# Binder edits on a DUF5615 domain: how each change fares at the interface

The target is a DUF5615 domain-containing protein from bacteria. The surface the binder covers is mixed. A helix offers P11, I12 and E15. Beside it sit the aromatic rings of W26 and W28, the loop stretch from L7 to S10, and the positively charged R82. Further along come another loop, P33 to L36, and a cluster of acids: D6, D37 and D55.

The binder is a 93-residue minibinder that uses its helices 3 and 4. In the starting design, D63 and V67 on helix 3 face the target's P11 helix, and D63 also pairs with the target's R82. On helix 4, F80 and F83 lie against W28, while R87 and K91 reach the acids. Both the structures and the outcomes below are computed by a prediction model; no experiment has checked them.

Target sequence: MRFIADLHISPITVEVLRAEGWDVVWVWEELSPSALDLEILDHARKNERSVLTQDLDFSALLALNGWDRPSLVTLRLSETQREAVGRKILEARHELESRLAEGYAITIEDRAIRFRKLPIR

Starting design: SRERRRRYRRRMLRYLPIIAEIIDENRGSDDPAAVLDIIRDRVAEADGNSREFRELVLSHLRDLVEVQGEKVDWDEVLEFARFLILRRIRKNQ

Predicted complex (target, then binder):
């Protein structure tokens, strides 16, 4: 699976995913600090990456613009330990694998994973 | 408001020279966690309301240093700090 992680995702969480063979890049490795959230989404779409974030702004932008890509994974976890956050994402692997290719906005919560097919209506 | 955004930008930008100076003074350190503690303490002396710095910027720098292990690339740490600060200024509410 291929992701771009926004600034709130810890380097430790990214390394947990990378250790399992996931292709994760940082926004800071790919784009300038002045990049708009819409430019991050456009970059992810063009490079066939899903956006990994804790920020609700990305799903709002997808809804506003009616895009069916990129797929989006939003974390809404009470857990703050970075390795545990990474393991929580890894536990969702089977739920993510097929849906991210098809264009989904996915929310990972403490006790639920929620799916919304893109574009958001 | 314009004035609130201006004060926020000014506050956040003040952290950059503090971080850069302490990194430059301590590049040879064998205790990277201690260098980050010095940064924390110096920022707190300069700005008593540095909670956002600690919870976002400093915590991410600690995580990067941990990932890098015994051979910390302080130029990369400084560039990451610059990115985090400039990004937060950009996204300021």

## D63S with V67F

This mutant carries two edits on helix 3. D63 hydrogen-bonds to S10, forms a salt bridge with the target's R82, and packs against P11 and I12. V67 nestles against P11, I12 and E15.

The double mutant is inferior by the score, so the starting design remains the best design so far. In the model, S63 keeps P11 and a hydrogen bond to R82 but loses S10 and I12, and F67 touches only E15. H60 and F80 also let go of P11. Losing the acid and fitting a bulkier ring may both hurt, but the pair can't be separated here.

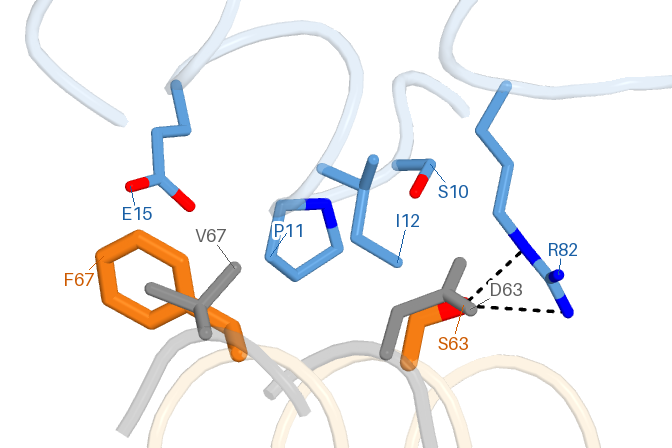
Close-up of D63S and V67F, with the old side chains in gray, the new ones in orange, and target residues S10, P11, I12, E15 and R82 in blue. Here and below, any dashes link polar atoms that lie close in one sampled model; the text follows the consensus of the predictions, so the two can differ.

## L64N with V67N

Now two greasy helix 3 residues become asparagine. L64 makes only slight contact with P11, while V67 has the P11, I12 and E15 contacts already described.

Predicted affinity decreases sharply, and the edits are dropped. The model no longer places the binder with any confidence, so there are no new contacts to read. A likely reason is that polar amides are a poor match for the nonpolar P11 and I12, though the two edits share the blame.

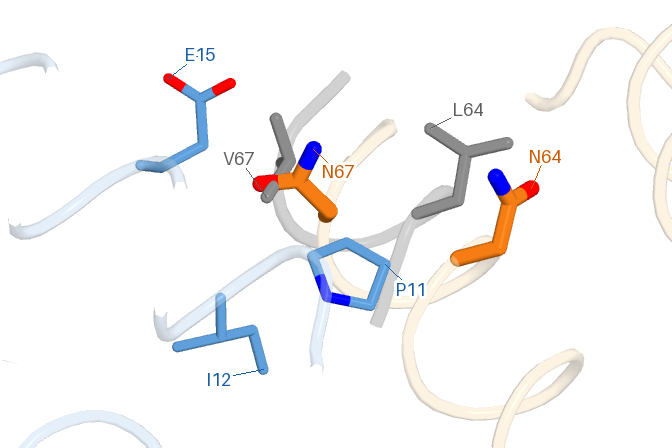
Close-up of L64N and V67N near target residues P11, I12 and E15.

## F80Y

F80, on helix 4, packs against P11 and W28. This edit keeps the ring and adds a hydroxyl.

The mutant scores above its parent and becomes the best design so far. Y80 holds both packing contacts and gains a hydrogen bond to the backbone of L7. Nearby, H60 swaps its hydrogen bond from the backbone of L7 to that of H8 and loses P11. The added polar contact, made without giving up the aromatic one, probably accounts for the gain.

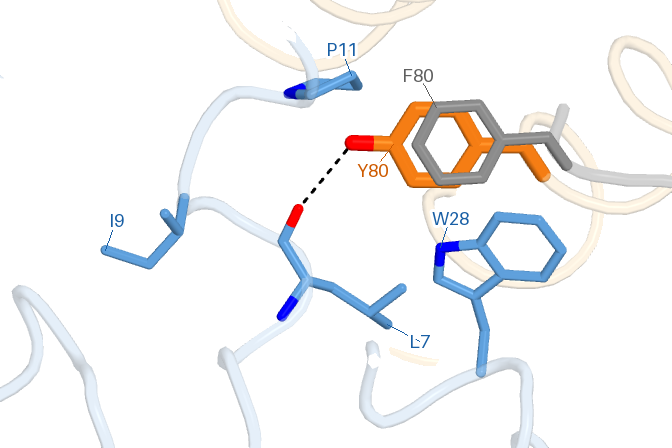
Close-up of F80Y with target residues L7, I9, P11 and W28.

## D63I

Back to D63, with its hydrogen bond to S10, its salt bridge to the target's R82, and its packing on P11 and I12. Isoleucine offers grease and no charge.

Computed binding goes down by a large margin, so D63 stays. No trustworthy placement comes out of the model. The inference is simple: isoleucine can neither pair with R82 nor hydrogen-bond to S10.

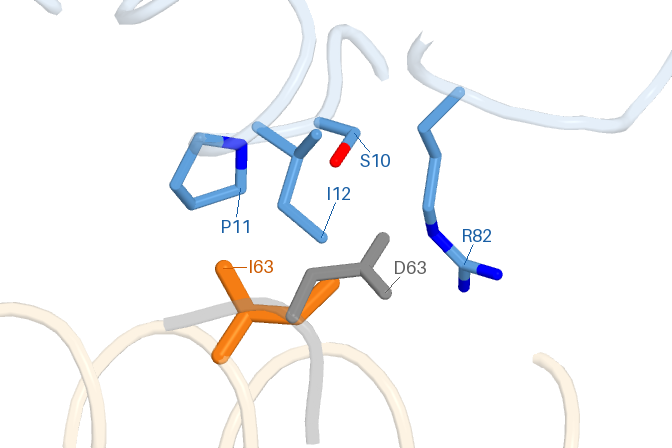
Close-up of D63I with target residues S10, P11, I12 and R82.

## D63Y

The same aspartate, with the same partners, is now replaced by a large aromatic residue that has a hydroxyl but no negative charge.

Again the mutant is far inferior by the score and is not kept. The predicted pose is once more unreliable. Tyrosine could in principle hydrogen-bond, so the missing charge and the extra bulk are the likelier problems.

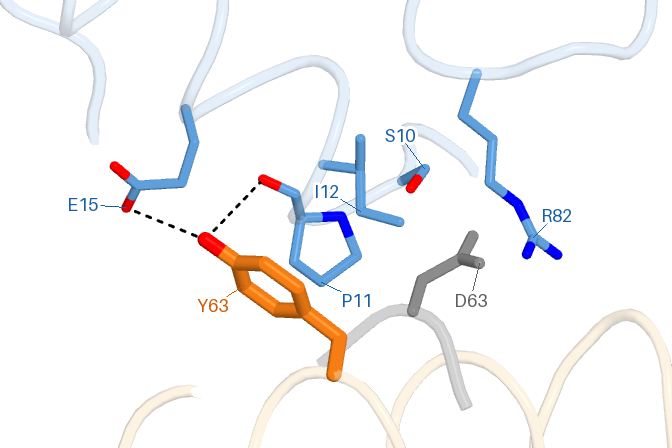
Close-up of D63Y with target residues S10, P11, I12, E15 and R82.

## R90L

R90, on helix 4, hydrogen-bonds to the backbone of S34 and packs against that residue. Leucine can only pack.

Predicted affinity is essentially unchanged, and the best design so far keeps its arginine. L90 still rests on S34 without the hydrogen bond. That bond seems to be worth little in this context, or the leucine makes up for it.

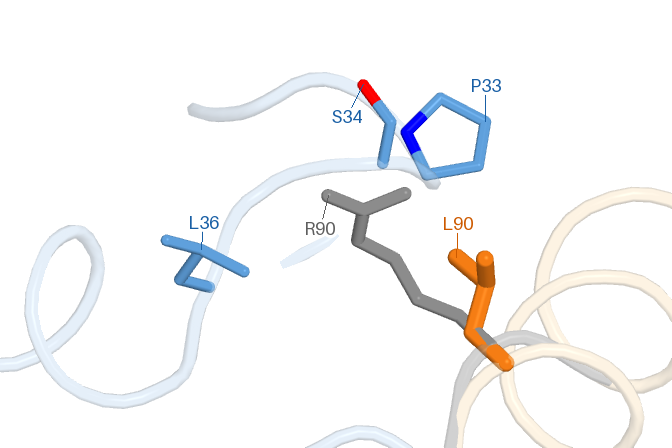
Close-up of R90L with target residues P33, S34 and L36.

## Y80D

This edit takes Y80, which packs on P11 and W28 and hydrogen-bonds to the backbone of L7, and puts a short acid in its place.

The mutant scores far below its parent and is set aside. The model has no confident arrangement for it. A small charged group can't replace an aromatic ring against proline and tryptophan, which is the probable cause.

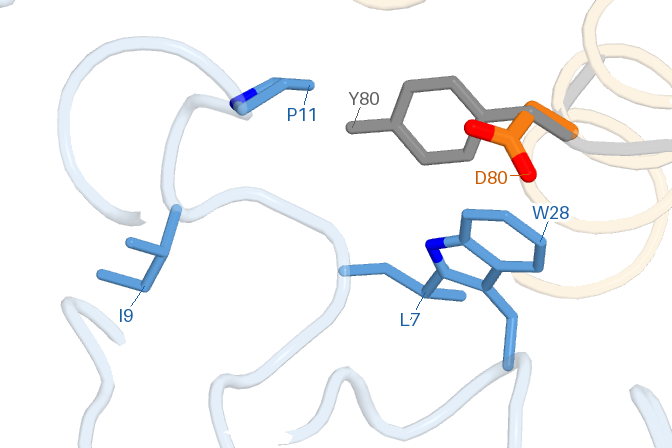
Close-up of Y80D, with the variant laid onto the earlier design's pose, beside target residues L7, I9, P11 and W28.

## Y80L

Leucine at the same position keeps the grease but loses both the ring and the hydroxyl.

Computed binding goes down, and Y80 is retained. L80 still packs on W28 but no longer reaches P11 or the backbone of L7. H60 moves its hydrogen bond back to the backbone of L7, and R87 gains one to the backbone of P33, yet these don't compensate in the prediction. The lost tyrosine contacts are the likely reason.

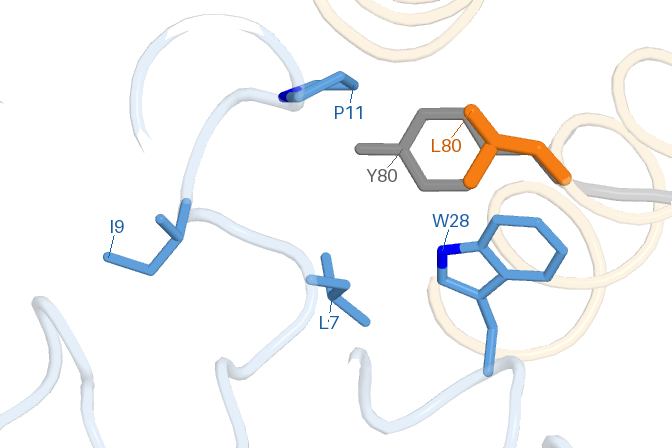
Close-up of Y80L with target residues L7, I9, P11 and W28.

## D63E

Glutamate keeps the negative charge of D63 and is one carbon longer. The residue it replaces still binds S10 and the target's R82 and packs on P11 and I12.

The mutant is inferior by the score, so the aspartate stays. Oddly, E63 reproduces every one of those contacts; the only listed loss is H60's hydrogen bond to the backbone of H8. The contacts explain little here, though the longer side chain may fit less well.

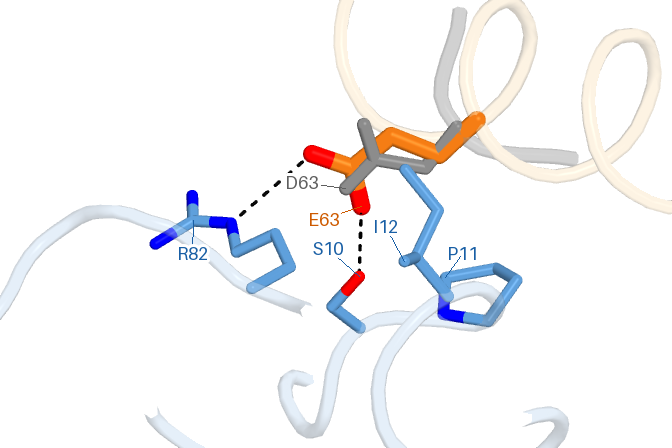
Close-up of D63E with target residues S10, P11, I12 and R82.

## D63Q

Glutamine has the length of glutamate without its charge, so this edit tests the same spot with a neutral side chain.

Predicted affinity decreases strongly, and the edit is rejected. Q63 hydrogen-bonds to both S10 and R82 and packs on P11 and I12, but the salt bridge is gone. Losing the charge pairing plausibly matters, although the contacts alone don't account for so large a drop.

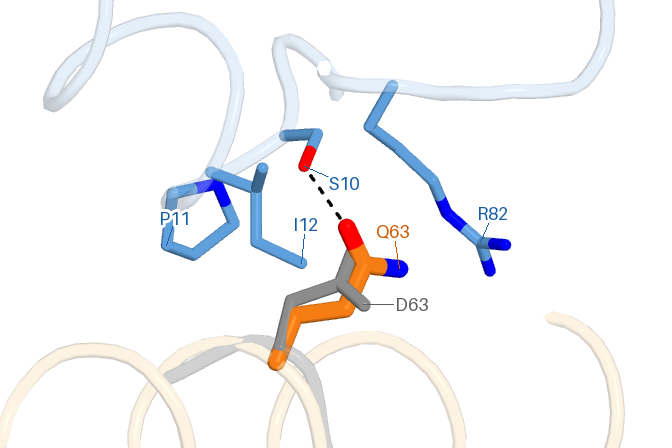
Close-up of D63Q with target residues S10, P11, I12 and R82.

## L64A with V67E

Here L64, packing on P11, is cut back to alanine, and V67, on P11, I12 and E15, becomes an acid.

The double mutant falls far below the best design so far, which is unchanged. Its predicted pose can't be trusted. Glutamate would bring a negative charge towards the target's E15 and away from what suits P11 and I12, but the loss of L64's bulk may contribute too.

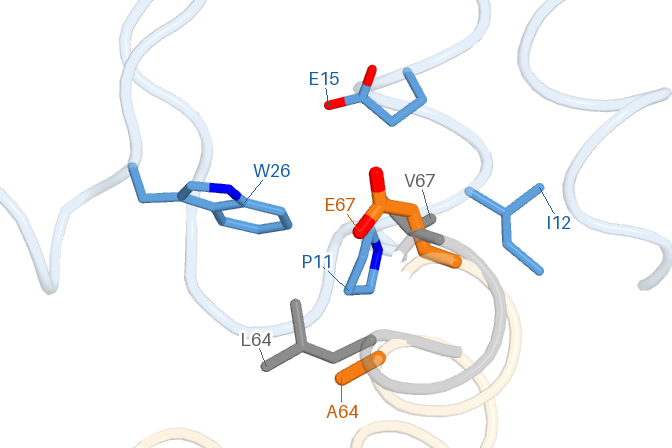
Close-up of L64A and V67E with target residues P11, I12, E15 and W26.

## D63S

Serine at 63 is now tried without a partner edit. It is small and neutral, replacing the acid that bridges S10 and the target's R82.

By the score this mutant is inferior, and D63 is kept. S63 holds its hydrogen bond to S10 and its packing on P11 and I12, but loses R82 entirely. R87 also drops its hydrogen bond to the backbone of A35. The absent salt bridge is the natural suspect.

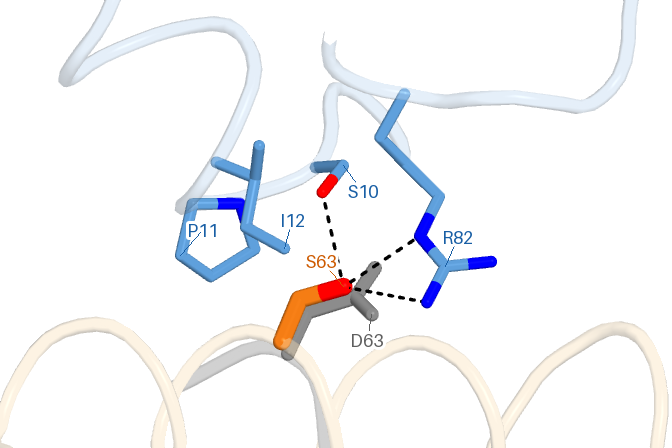
Close-up of D63S with target residues S10, P11, I12 and R82.

## R87E

R87, on helix 4, forms salt bridges with D6 and D37, packs on L7, and hydrogen-bonds to the backbone of A35. The edit reverses its charge.

Computed binding barely moves, so the best design so far stands. E87 sits near D6 and D55, an unfavorable match of like charges, but it hydrogen-bonds to H8 and packs on L7 and H8. E76 also gains a hydrogen bond to W28. These new contacts may offset the lost salt bridges.

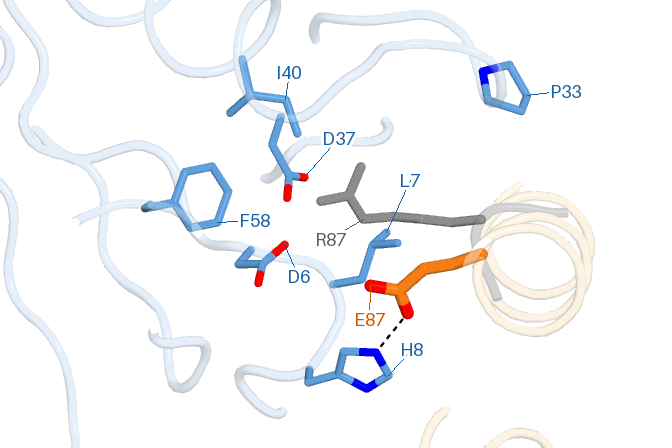
Close-up of R87E with target residues D6, L7, H8, P33, D37, I40 and F58.

## L64H

L64 packs on P11. Histidine brings a polar ring instead.

The mutant scores below its parent, and leucine remains. H64 turns up against W26 rather than P11, and R87 loses its hydrogen bond to the backbone of A35. E76 also moves away from the target's E29, a small relief that isn't enough in the prediction. A polar ring is probably less suited to this greasy patch.

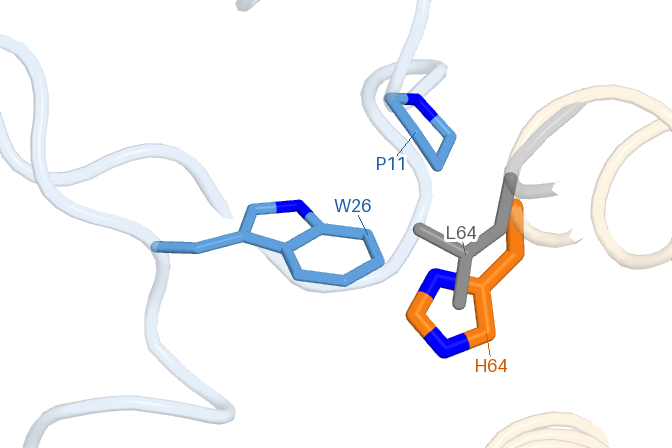
Close-up of L64H with target residues P11 and W26.

## F83A

F83, on helix 4, packs on L7, W28, S32 and P33. Alanine removes nearly all of that side chain.

Predicted affinity increases, and A83 joins the best design so far. Yet the contacts shrink: A83 touches only L7 and P33, R87 loses its hydrogen bond to the backbone of A35, and R90 no longer packs on S34. The contact list doesn't explain the gain; relief of crowding is possible but not shown.

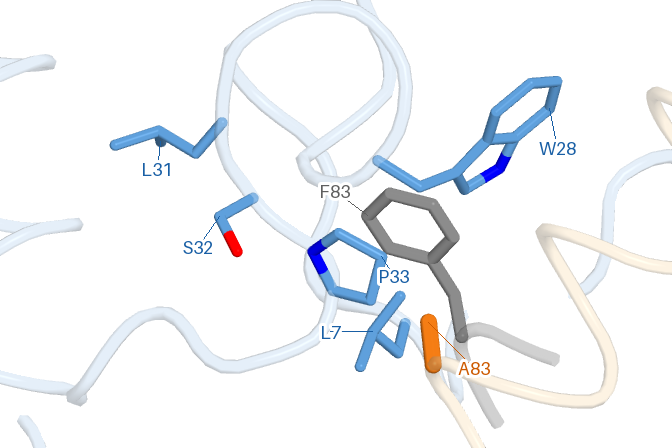
Close-up of F83A with target residues L7, W28, L31, S32 and P33.

## L64Y

In the updated design L64 packs on both P11 and W28. Tyrosine is larger and carries a hydroxyl.

The mutant is inferior by the score, and L64 survives. Y64 packs on the same two residues, so the contacts give no clear reason. The added size or polarity may be unwelcome.

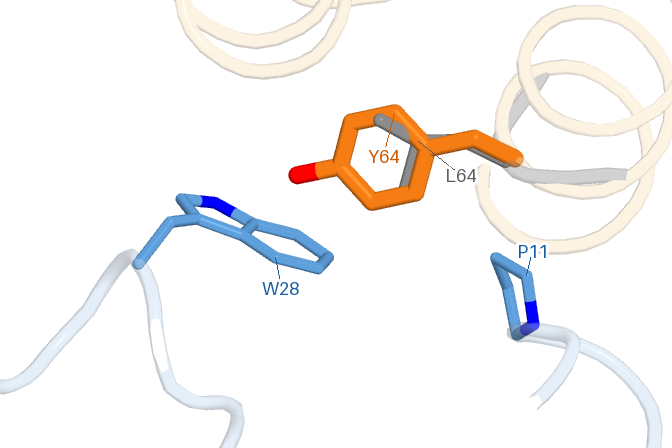
Close-up of L64Y with target residues P11 and W28.

## Y80L beside A83

The leucine edit returns in the new background, where Y80 packs on L7, P11 and W28 and hydrogen-bonds to the backbone of L7.

This time computed binding goes down steeply, and Y80 holds its place. L80 keeps W28 alone. With F83 already gone, the interface may depend more on the tyrosine, though that is only an inference.

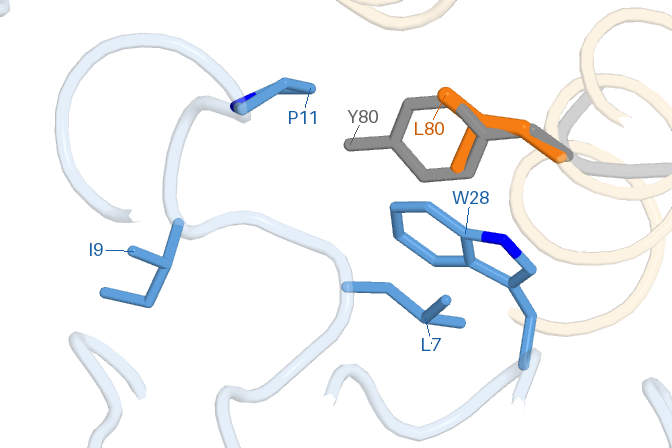
Close-up of Y80L with target residues L7, I9, P11 and W28.

## H60L with E76A

H60, on helix 3, packs on H8 and hydrogen-bonds to its backbone. E76, on helix 4, packs on W28 but lies near the target's E29, which has the same charge. Both become small or medium nonpolar residues.

The double mutant is superior by the score and becomes the best design so far. L60 packs on H8 and S10, A76 stays on W28 without the like-charge clash, and E66 gains a salt bridge with the target's R82. Removing the repulsion may help, but no single edit can claim the credit.

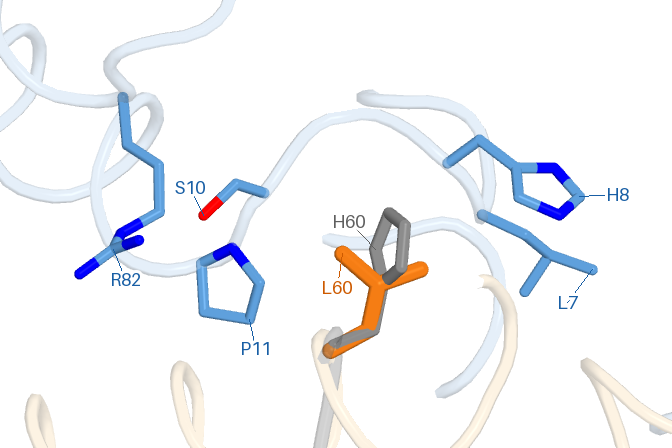
Close-up of H60L with target residues L7, H8, S10, P11 and R82.

## Y80F

The last position to revisit is Y80, with its packing on L7, P11 and W28 and its hydrogen bond to the backbone of L7. Phenylalanine removes only the hydroxyl.

Predicted affinity decreases, so the tyrosine stays. F80 keeps all the packing but not the hydrogen bond. R87 and R90 gain polar contacts, while E66 loses its salt bridge with the target's R82. The result fits the earlier gain from F80Y and suggests that the hydroxyl matters.

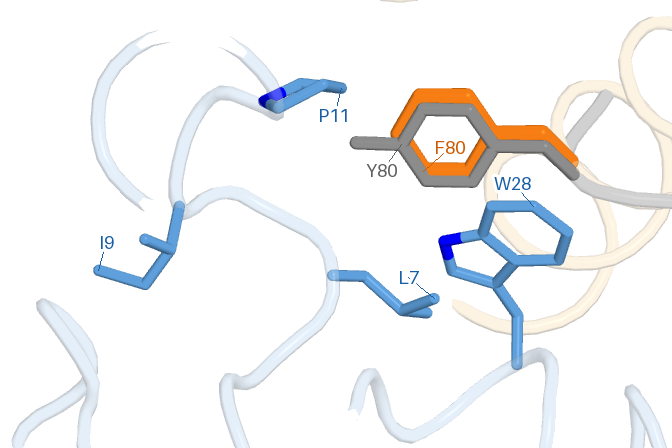
Close-up of Y80F with target residues L7, I9, P11 and W28.

## The overall best design

The overall best carries H60L, E76A, F80Y and F83A, and it scores far above the starting design in the predictions.

Final design: SRERRRRYRRRMLRYLPIIAEIIDENRGSDDPAAVLDIIRDRVAEADGNSREFRELVLSLLRDLVEVQGEKVDWDAVLEYARALILRRIRKNQ

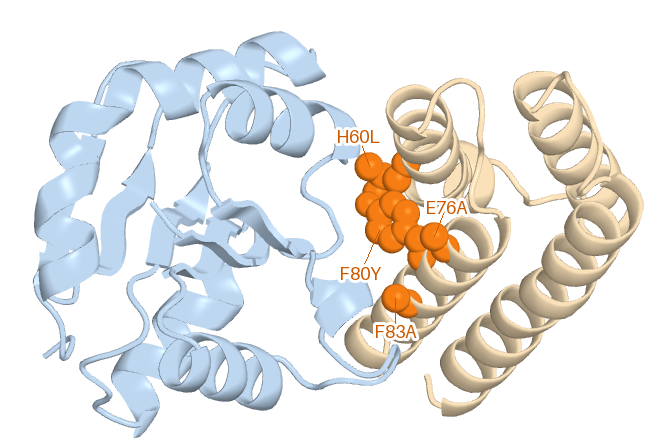
The whole final complex, with the target in pale blue, the binder in pale orange, and the side chains that differ from the start as orange spheres.

## What this target wants from a binder

The predictions favor an aspartate at 63, facing S10 and the target's R82. Every replacement tried there scores lower, including glutamate, so both charge and length seem to count. At 80 they favor tyrosine: a ring for P11 and W28, plus a hydroxyl for the backbone of L7. Leucine and phenylalanine lose ground, and aspartate loses far more.

At 64, leucine is preferred over histidine and tyrosine against P11 and the nearby tryptophans. V67 looks like a good nonpolar fit for P11 and I12, but its replacements were only tried alongside other edits, so that lesson is tentative. So is the case for leucine at 60 and alanine at 76, which arrived together. Alanine at 83 is favored over phenylalanine for reasons the contacts don't reveal.

Along the acidic edge, R87, R90 and K91 offer positive charge to D6, D37, D55 and D57. That is sensible chemistry, yet R87E and R90L each leave the score about level, so neither arginine looks essential by itself. What the predictions advise against is polar or charged groups facing P11 and W28, and anything at 63 that gives up the acid.